# Design review: a nanobody against a stress-response A/B barrel protein

The target was a stress-response A/B barrel domain-containing protein from the Bacteroidota/Chlorobiota group, possibly a single domain of it.

Target sequence: MKIRYLLFLGVIFLSACQSPQQEPAPSDAEATVGLLQHNVYFYLNEDVTEDQIADFEAGLEKLMSIEEIHSYQLGVPGSTEEREVTDHSFGYSIFSWFKTMEDYEIYAEHPTHLEFIDEYSSLWADVKVYDSEVISASE

The site was a largely helical surface, and the binder was a 116-residue nanobody, numbered here sequentially and not by an antibody scheme.

Starting nanobody: QVQLQESGGGLVQAGGSLRLSCVASGRDFSDDVMVWFRQAPGKERKFVAAIGLVRIYYAESVKGRFTISRDNAKNTVHLQMNSLKPEDTAVYYCHSFNYSTYENYWGKGTQVTVSS

This is the structural model for those sequences.
């Protein structure tokens, strides 16, 4: 009993007596390990107009303003070689990261997200979503 | 077939109350976000309130006056509208959204008219 109390008090004293060094802010890469990566590909209808596309892009920027999104990247099909395993037929991609499942759930039900669906869902023929947990990242 | 049917609209004097209902059919909607939108004459459709799996949301213009609720056993969502103002005059639409499938559906709307 005395040895257990001494070890417990010793651990508490060591923890309490240490001046925590100010840790530098984690880099964006370090902050993404363990996060949910939510990758969305929008396949637009063939009859969308340039004005509708411009409005859709503005809608995506507003959608990405939701506070619970940790970070995001908005993209278009890359100029890579056409291959059997390559899909260049989507219109826009959004890669977004969420720190917690709660943040993701808030995003999914967020009024801004619901308004995005109301305003723009008639413009797409399909949506593909690939969700991944980030297990490794580099700068 | 999926259907959303609104009811409870009508004419009411400013300061009055109405209770809107939306009955969903064709499948279970307990996993959907249920939403009220409204469209005033000559204006774009605007968000009013939503009830999701986790949270309830209100547009700032209706906070404290409107209350959204749901009864999943009856596939029904309600909007209790108190202290109504002339600017609340609109067609009110029920909307369902399933995040897992991206399926969404709209009701035909119910007219709310608030006279001054």
């Amino acid at each position: 009993m005395k040895i257990r109390y001494l070890l417990f008090l010793g651990v508490i004293f060591l923890s309490a007596c240490q001046s925590p060094q100010q840790e530098p802010a984690p880099s964006d890469a370090e902050a993404t390990v363990g996060l949910l990566q939510h990758n969305v590909y929008f396949y637009l209808n063939e009859d969308v107009t340039e004005d509708q596309i411009a409005d859709f892009e503005a809608g995506l920027e507003k959608l990405m303003s939701i506070e619970e999104i940790h970070s995001y990247q908005l993209g278009v099909p890359g100029s890579t070689e056409e291959r059997e395993v390559t899909d260049h037929s989507f219109g826009y991609s959004i890669f977004s990261w969420f720190k917690t499942m709660e943040d993701y759930e808030i995003y999914a039900e967020h009024p801004t997200h619901l308004e995005f669906i109301d305003e723009y869902s008639s413009l797409w023929a399909d949506v593909k979503v690939y969700d991944s947990e980030v297990i490794s990242a580099s700068e | 077939q999926v259907q959303l049917q609104e009811s409870g609209g009508g004419l009411v004097q400013a300061g009055g109350s109405l209770r809107l209902s939306c009955v969903a059919s064709g499948r279970d909607f307990s996993d959907d976000v249920m939403v009220w939108f409204r469209q005033a004459p000559g204006k774009e459709r605007k968000f009013v309130a939503a009830i999701g799996l986790v949270r309830i949301y209100y547009a700032e213009s209706v906070k404290g006056r409107f209350t959204i609720s749901r009864d999943n056993a009856k596939n029904t969502v309600h909007l209790q509208m108190n202290s109504l103002k002339p600017e609340d005059t609109a067609v009110y639409y029920c909307h369902s959204f399933n995040y897992s499938t991206y399926e969404n559906y709209w009701g035909k709307g119910t007219q709310v008219t608030v006279s001054s």

The site ran mainly from the target's Tyr104 to Glu119, mixing acidic residues such as Glu109 and Asp118 with nonpolar ones such as Leu114 and Ile117. All structures and binding outcomes here are computed predictions, with no experimental measurements behind them. Each trial added mutations to the best design so far, called the baseline, and was compared with it.

## Trial 1: Val33 to Phe and Phe97 to Ser

The binder's Val33, in CDR1, packed against the target's Glu109 and Leu114, while Phe97, in CDR3, rested on the target's His113, Leu114 and Ile117. With Phe at 33 and Ser at 97, predicted affinity was far lower than the baseline's.

The variant could not be placed reliably on the target. Added bulk may have crowded the helix, or serine may have left its nonpolar patch uncovered, but the pair did not separate these effects.

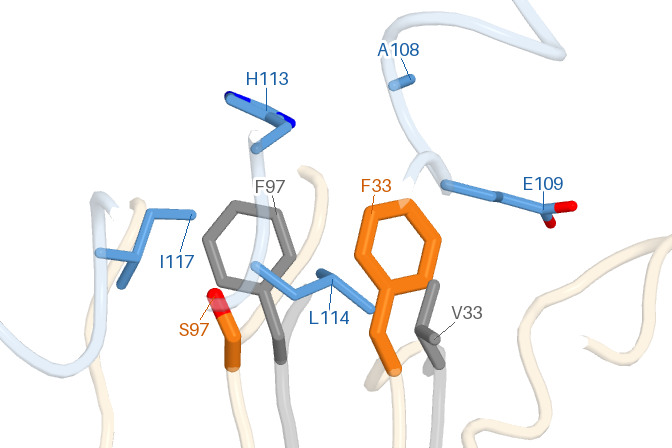
Val33 to Phe and Phe97 to Ser near the target's Glu109, His113, Leu114 and Ile117, with old side chains gray, new ones orange and target residues blue. Only one of the repeated predictions is pictured each time, with dashes for its possible hydrogen bonds; the description keeps to bonds found in a majority of the models.

## Trial 2: Arg55 to Pro and Tyr99 to Asp

The binder's Arg55, in CDR2, formed a salt bridge with the target's Glu102 and touched Ile106. Its Tyr99, in CDR3, lay among the target's His38, Tyr104, Tyr107, Ala108 and His113, hydrogen bonding to His38 and Tyr104. Pro and Asp in their places made for a likely far poorer binder.

No dependable binding mode emerged. Proline could have strained CDR2, while aspartate traded an aromatic ring for a negative charge beside an acidic surface.

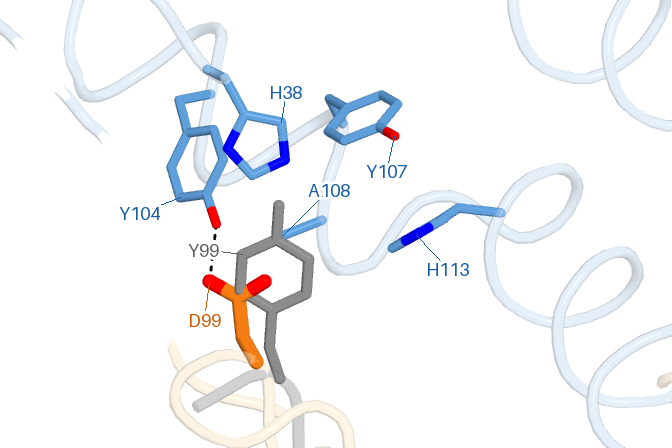
Tyr99 to Asp beside the target's His38, Tyr104, Tyr107, Ala108 and His113.

## Trial 3: Gly52 to Pro and Tyr57 to Phe

In CDR2, the binder's Gly52 only grazed the target's Glu109, and Tyr57 lay against the target's Glu109 and Pro111. The variant with Pro52 and Phe57 behaved, in the modelling, as a severely compromised binder.

Its position on the target was uncertain. Proline's rigid backbone was a plausible cause, although the loss of the tyrosine hydroxyl could not be excluded.

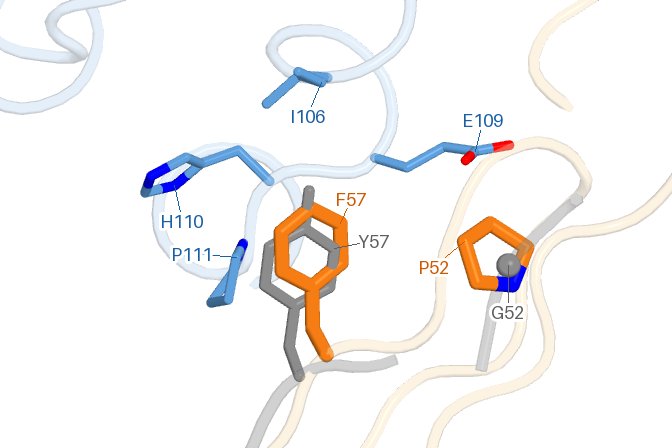
Gly52 to Pro and Tyr57 to Phe near the target's Ile106, Glu109, His110 and Pro111.

## Trial 4: Gly52 to Lys and Tyr99 to Gln

This trial put Lys at the binder's Gly52, on the fringe of the target's Glu109, and Gln at Tyr99, in the pocket by the target's His38 and Tyr104. In silico, affinity declined relative to the baseline.

Lys52 packed on the target's Glu109, but Gln99 kept only Ala108 from the pocket. The binder's Arg55 gained salt bridges to the target's Glu105 and Glu109, and Tyr57 hydrogen bonded to Glu109, while the binder's Leu53 lost its backbone bond there. The new polar contacts apparently did not make up for what was lost, possibly the ring's packing above all.

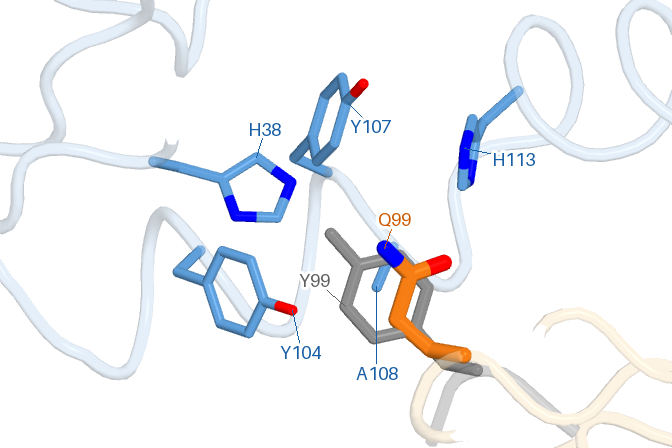
Tyr99 to Gln with the target's His38, Tyr104, Tyr107, Ala108 and His113.

## Trial 5: Leu53 to Tyr

The binder's Leu53, in CDR2, reached the target through a backbone hydrogen bond to Glu109. The expected effect of tyrosine on affinity was detrimental.

Tyr53 kept that bond and added nothing, so the contacts did not explain the decline. The larger ring may have suited the loop less well.

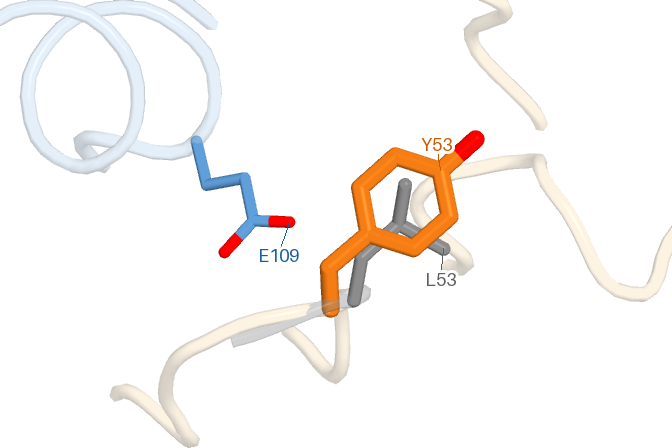
Leu53 to Tyr beside the target's Glu109.

## Trial 6: Leu53 to Asn

The same leucine, with its backbone bond to the target's Glu109, became a small, polar asparagine. Predicted affinity seemed about the same as the baseline's.

The backbone bond survived, and the binder's Val54 settled onto the target's Ile106 and Glu109. The binder's Arg55 switched from the target's Glu102 to Glu68, and Tyr99 lost its hydrogen bond to the target's His38 and its packing on His113. Gains and losses may have cancelled, and the starting design was kept.

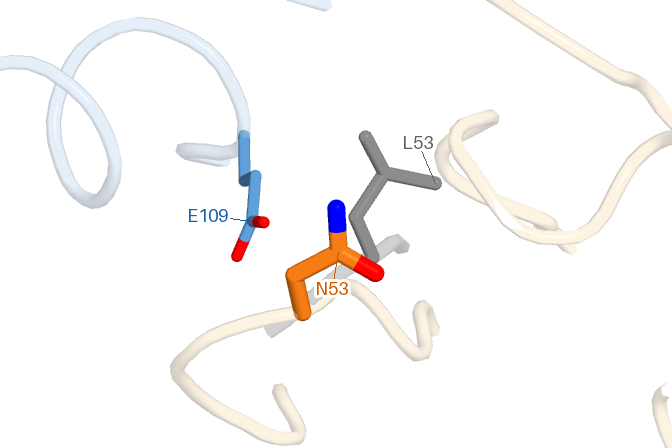
Leu53 to Asn beside the target's Glu109.

## Trial 7: Arg55 to Gln and Phe97 to Asn

Amide side chains replaced the binder's Arg55, which paired with the target's Glu102, and Phe97, which covered the target's His113, Leu114 and Ile117. The result was likely a much poorer binder than the baseline.

No trustworthy complex was obtained. As in trial 1, a small polar residue stood in for Phe97, suggesting that the patch needed nonpolar cover, although neither trial changed that position alone.

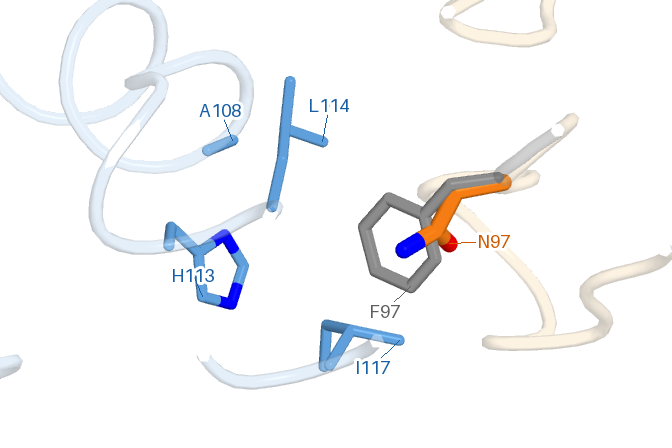
Phe97 to Asn, with the variant overlaid on the earlier design's pose, near the target's His113, Leu114 and Ile117.

## Trial 8: Tyr99 to Phe

This mutation removed only the hydroxyl of the binder's Tyr99, the residue that hydrogen bonded to the target's His38 and Tyr104. The modelled variant behaved as a binder equivalent to the baseline.

Phe99 lost the hydrogen bonds but kept all of the packing. This suggested that the ring mattered more than the hydroxyl, consistent with the poorer predictions for variants carrying Asp or Gln here. Tyrosine was retained.

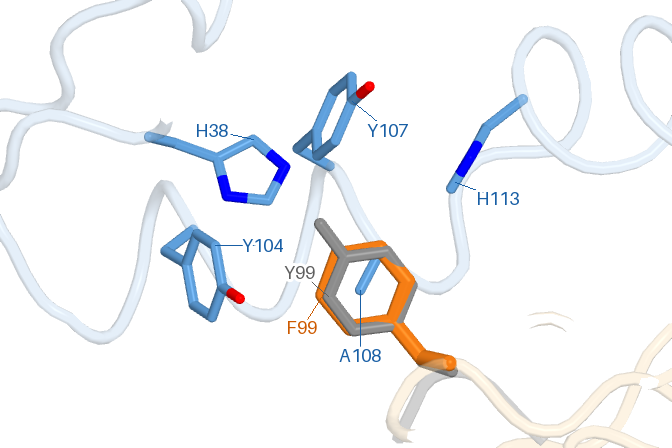
Tyr99 to Phe among the target's His38, Tyr104, Tyr107, Ala108 and His113.

## Trial 9: Gly52 to Lys

The binder's Gly52, in marginal contact with the target's Glu109, became lysine with no accompanying mutation. In silico, affinity was on par with the baseline.

Lys52 packed against the target's Glu109 without forming a salt bridge. The binder's framework Phe47 gained contacts with the target's Leu114 and Glu115, Arg55 moved from the target's Glu102 to Glu105, and Leu53 lost its backbone bond. Lysine was not carried forward, but its tolerance here pointed to Gln99 as the likelier liability in trial 4.

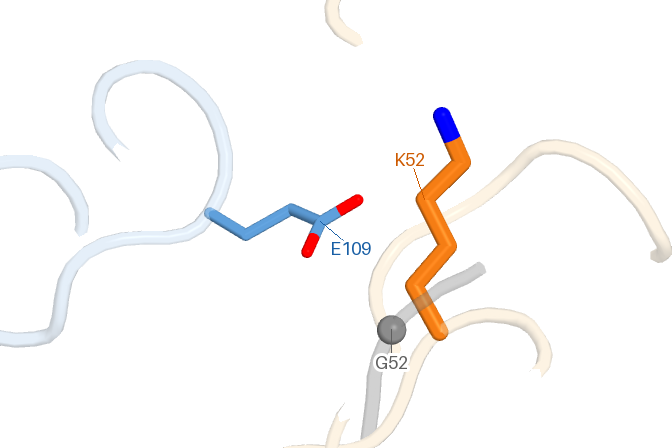
Gly52 to Lys next to the target's Glu109.

## Trial 10: Phe97 to Leu and Asn104 to Tyr

In CDR3, the binder's Phe97 spanned the target's His113, Leu114 and Ile117, and the binder's Asn104 also touched Ile117. The predicted effect of Leu97 and Tyr104 on affinity was unfavorable.

Leu97 reached only Ile117, while the new tyrosine packed against and hydrogen bonded to the target's Ser121. The binder's Tyr102 left the target's Ile117, and Tyr99 lost its bond to the target's His38 and its packing on the target's Tyr104. Leucine may have been too small to cover the patch, though the tyrosine could also have shifted the loop.

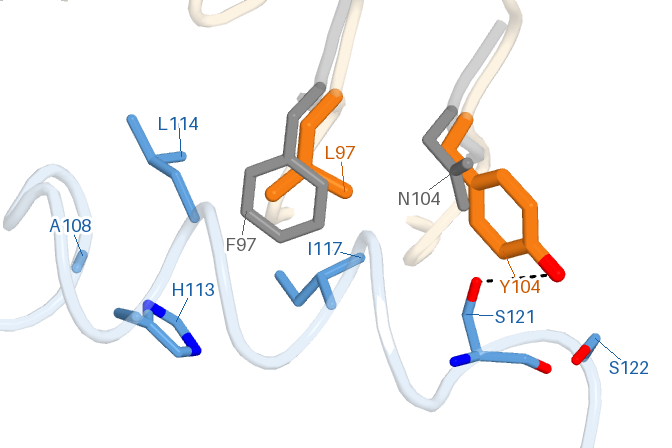
Phe97 to Leu and Asn104 to Tyr near the target's His113, Leu114, Ile117 and Ser121.

## Trial 11: Arg55 to Gly

Glycine removed the side chain of the binder's Arg55, which bridged to the target's Glu102 and leaned on Ile106. Predicted affinity was higher than the baseline's, and this variant became the new baseline.

The Gly55 backbone and the binder's Tyr57 both hydrogen bonded to the target's Glu109, and Val54 packed on the target's Ile106. The binder's Tyr99 gave up its bond to the target's His38 and its packing on Tyr104 and His113. Glycine's small size and flexibility probably let CDR2 fit more closely around Glu109. The lost salt bridge alone was therefore an unlikely explanation for trials 2 and 7.

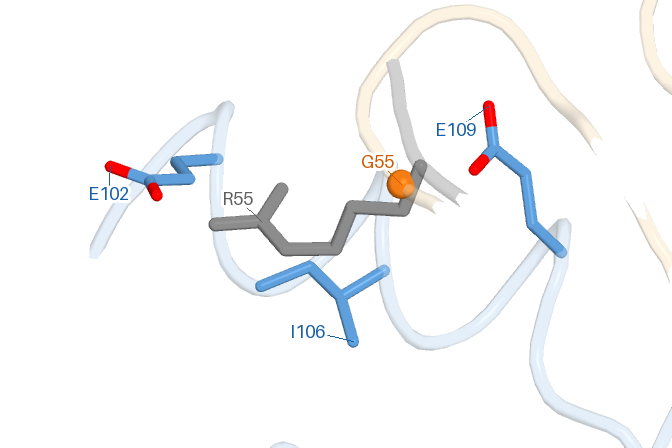
Arg55 to Gly with the target's Glu102, Ile106 and Glu109.

## Trial 12: Val33 to Lys and Ala50 to Leu

The binder's Val33 sat against the target's Glu109 and Leu114, and Ala50, in CDR2, just brushed Leu114. Lys33 with Leu50 gave a likely far poorer binder than the Gly55 baseline.

The modelling found no convincing placement. Both side chains grew near the target's Leu114, so crowding was plausible, as with Phe33 in trial 1. Burying lysine's charge may have added to the cost.

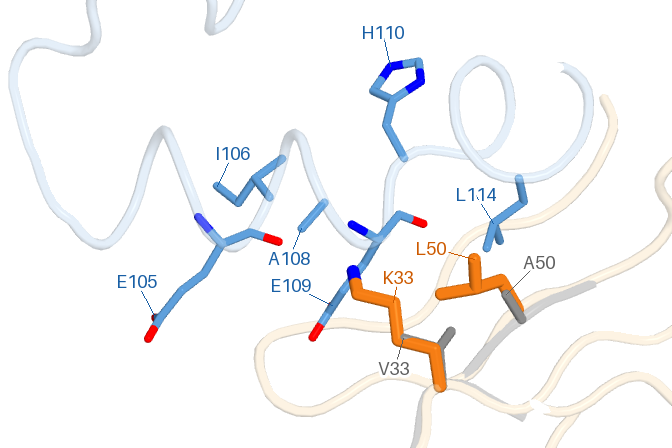
Val33 to Lys and Ala50 to Leu, with the variant overlaid on the earlier design's pose, near the target's Glu109, His110 and Leu114.

## Trial 13: Ser100 to Arg and Asn104 to Gln

In CDR3, the binder's Ser100 had no consistent target contact, and its Asn104 now only skimmed the target's Ile117. The variant with Arg100 and Gln104 behaved as an improved binder in the prediction, and both mutations entered the baseline.

The contacts explained little: Arg100 had no stable partner, and Gln104 lightly touched the target's Ile117 and Ser121. A positive charge near this acidic surface may have helped, but neither mutation was tested alone.

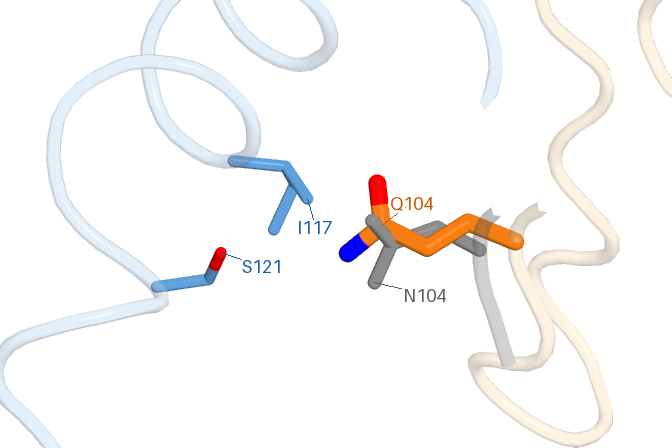
Asn104 to Gln near the target's Ile117 and Ser121.

## Trial 14: Ala50 to Thr and Leu53 to Asn

The binder's Ala50 lay at the edge of the target's Leu114, and Leu53 held the target's Glu109 through its backbone. With Thr50 and Asn53, computed affinity improved over the baseline, and both were carried forward.

Thr50 lightly touched the target's Pro111 and Leu114, and Asn53 added side-chain hydrogen bonding to Glu109. The binder's Tyr57 met the target's His110, and Tyr99 bonded to the target's Glu105. Against this, the binder's Val35 and Phe47 left the target's Leu114, Phe37 left Asp118, and the binder's Lys46 approached the like-charged target Lys62. Asn53 had been neutral in trial 6, so the gain may have depended on Thr50 or on mutations adopted since.

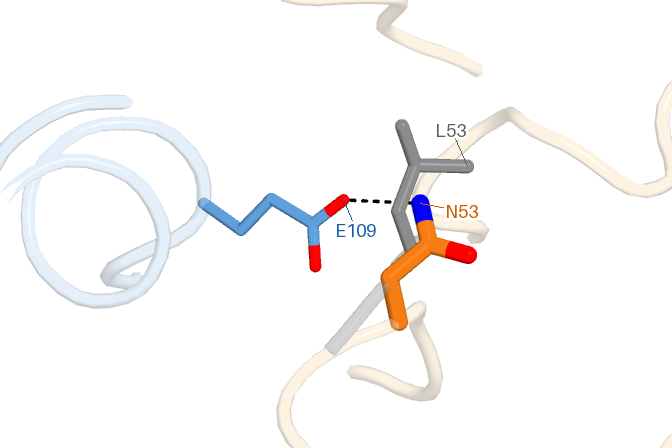
Leu53 to Asn alongside the target's Glu109.

## Trial 15: Asn53 to Leu and Arg100 to Ser

This trial restored the starting residues at the binder's Asn53, which hydrogen bonded to the target's Glu109, and Arg100, which in this baseline formed a salt bridge with the target's Glu105. The expected effect on affinity was strongly detrimental, and the baseline stood.

Leu53 kept only the backbone bond, and Ser100 had no lasting contact. The binder's Tyr99 lost its bond to the target's Glu105, and Val33 and Phe37 came away from the target's Leu114. The polar contacts may have helped seat the nonpolar ones, though the share of each reversion remained unknown.

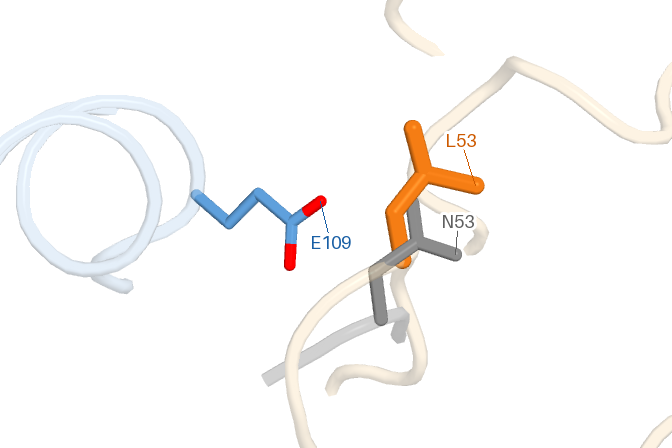
Asn53 to Leu alongside the target's Glu109.

## The final design and what the target favors

The best design came from trial 14 and carried Ala50 to Thr, Leu53 to Asn, Arg55 to Gly, Ser100 to Arg and Asn104 to Gln. It was predicted to bind far better than the starting nanobody, with a confidently modelled interface.

Final nanobody: QVQLQESGGGLVQAGGSLRLSCVASGRDFSDDVMVWFRQAPGKERKFVATIGNVGIYYAESVKGRFTISRDNAKNTVHLQMNSLKPEDTAVYYCHSFNYRTYEQYWGKGTQVTVSS

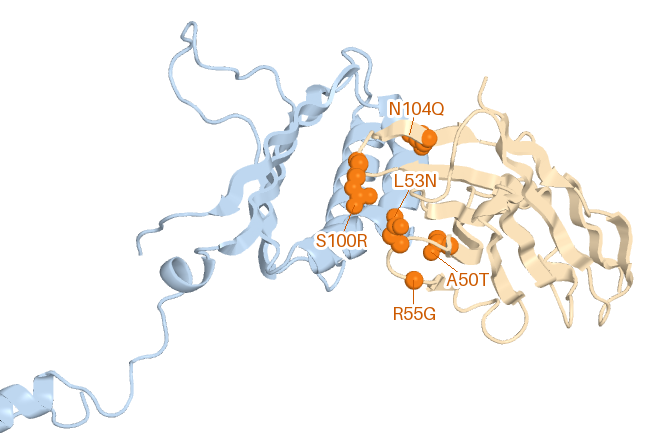
The final complex, with the target pale blue, the binder pale orange and side chains that differ from the start shown as orange spheres.

The predictions favored nonpolar cover for the target's Leu114 and Ile117, from a compact Val33 and an aromatic Phe97 in the binder. They also favored a ring at binder position 99, which ended up against the target's Tyr104 and Ala108. The framework supplied Phe37 and Phe47 along the helix, and Arg45 and Trp106 at the target's Asp118, although none of these was mutated.

At the target's Glu109, the predictions favored a close-fitting CDR2, with glycine at 55 and hydrogen bonds from Asn53 and the Val54 backbone. At the target's Glu105, they favored the binder's Arg100 and the hydrogen bonding of Tyr99. Positive charge was not enough in itself, since Lys52 was neutral and replacing Arg55 with glycine helped.

The predictions argued against tyrosine at binder position 53. On evidence from paired mutations only, they also disfavored large side chains at 33 and 50, proline at 52 or 55, and loss of the ring at 97 or 99. Like charges remained close where the binder's Glu44 met the target's Glu119 and its Lys46 met the target's Lys62, and the effect of relieving them was untested.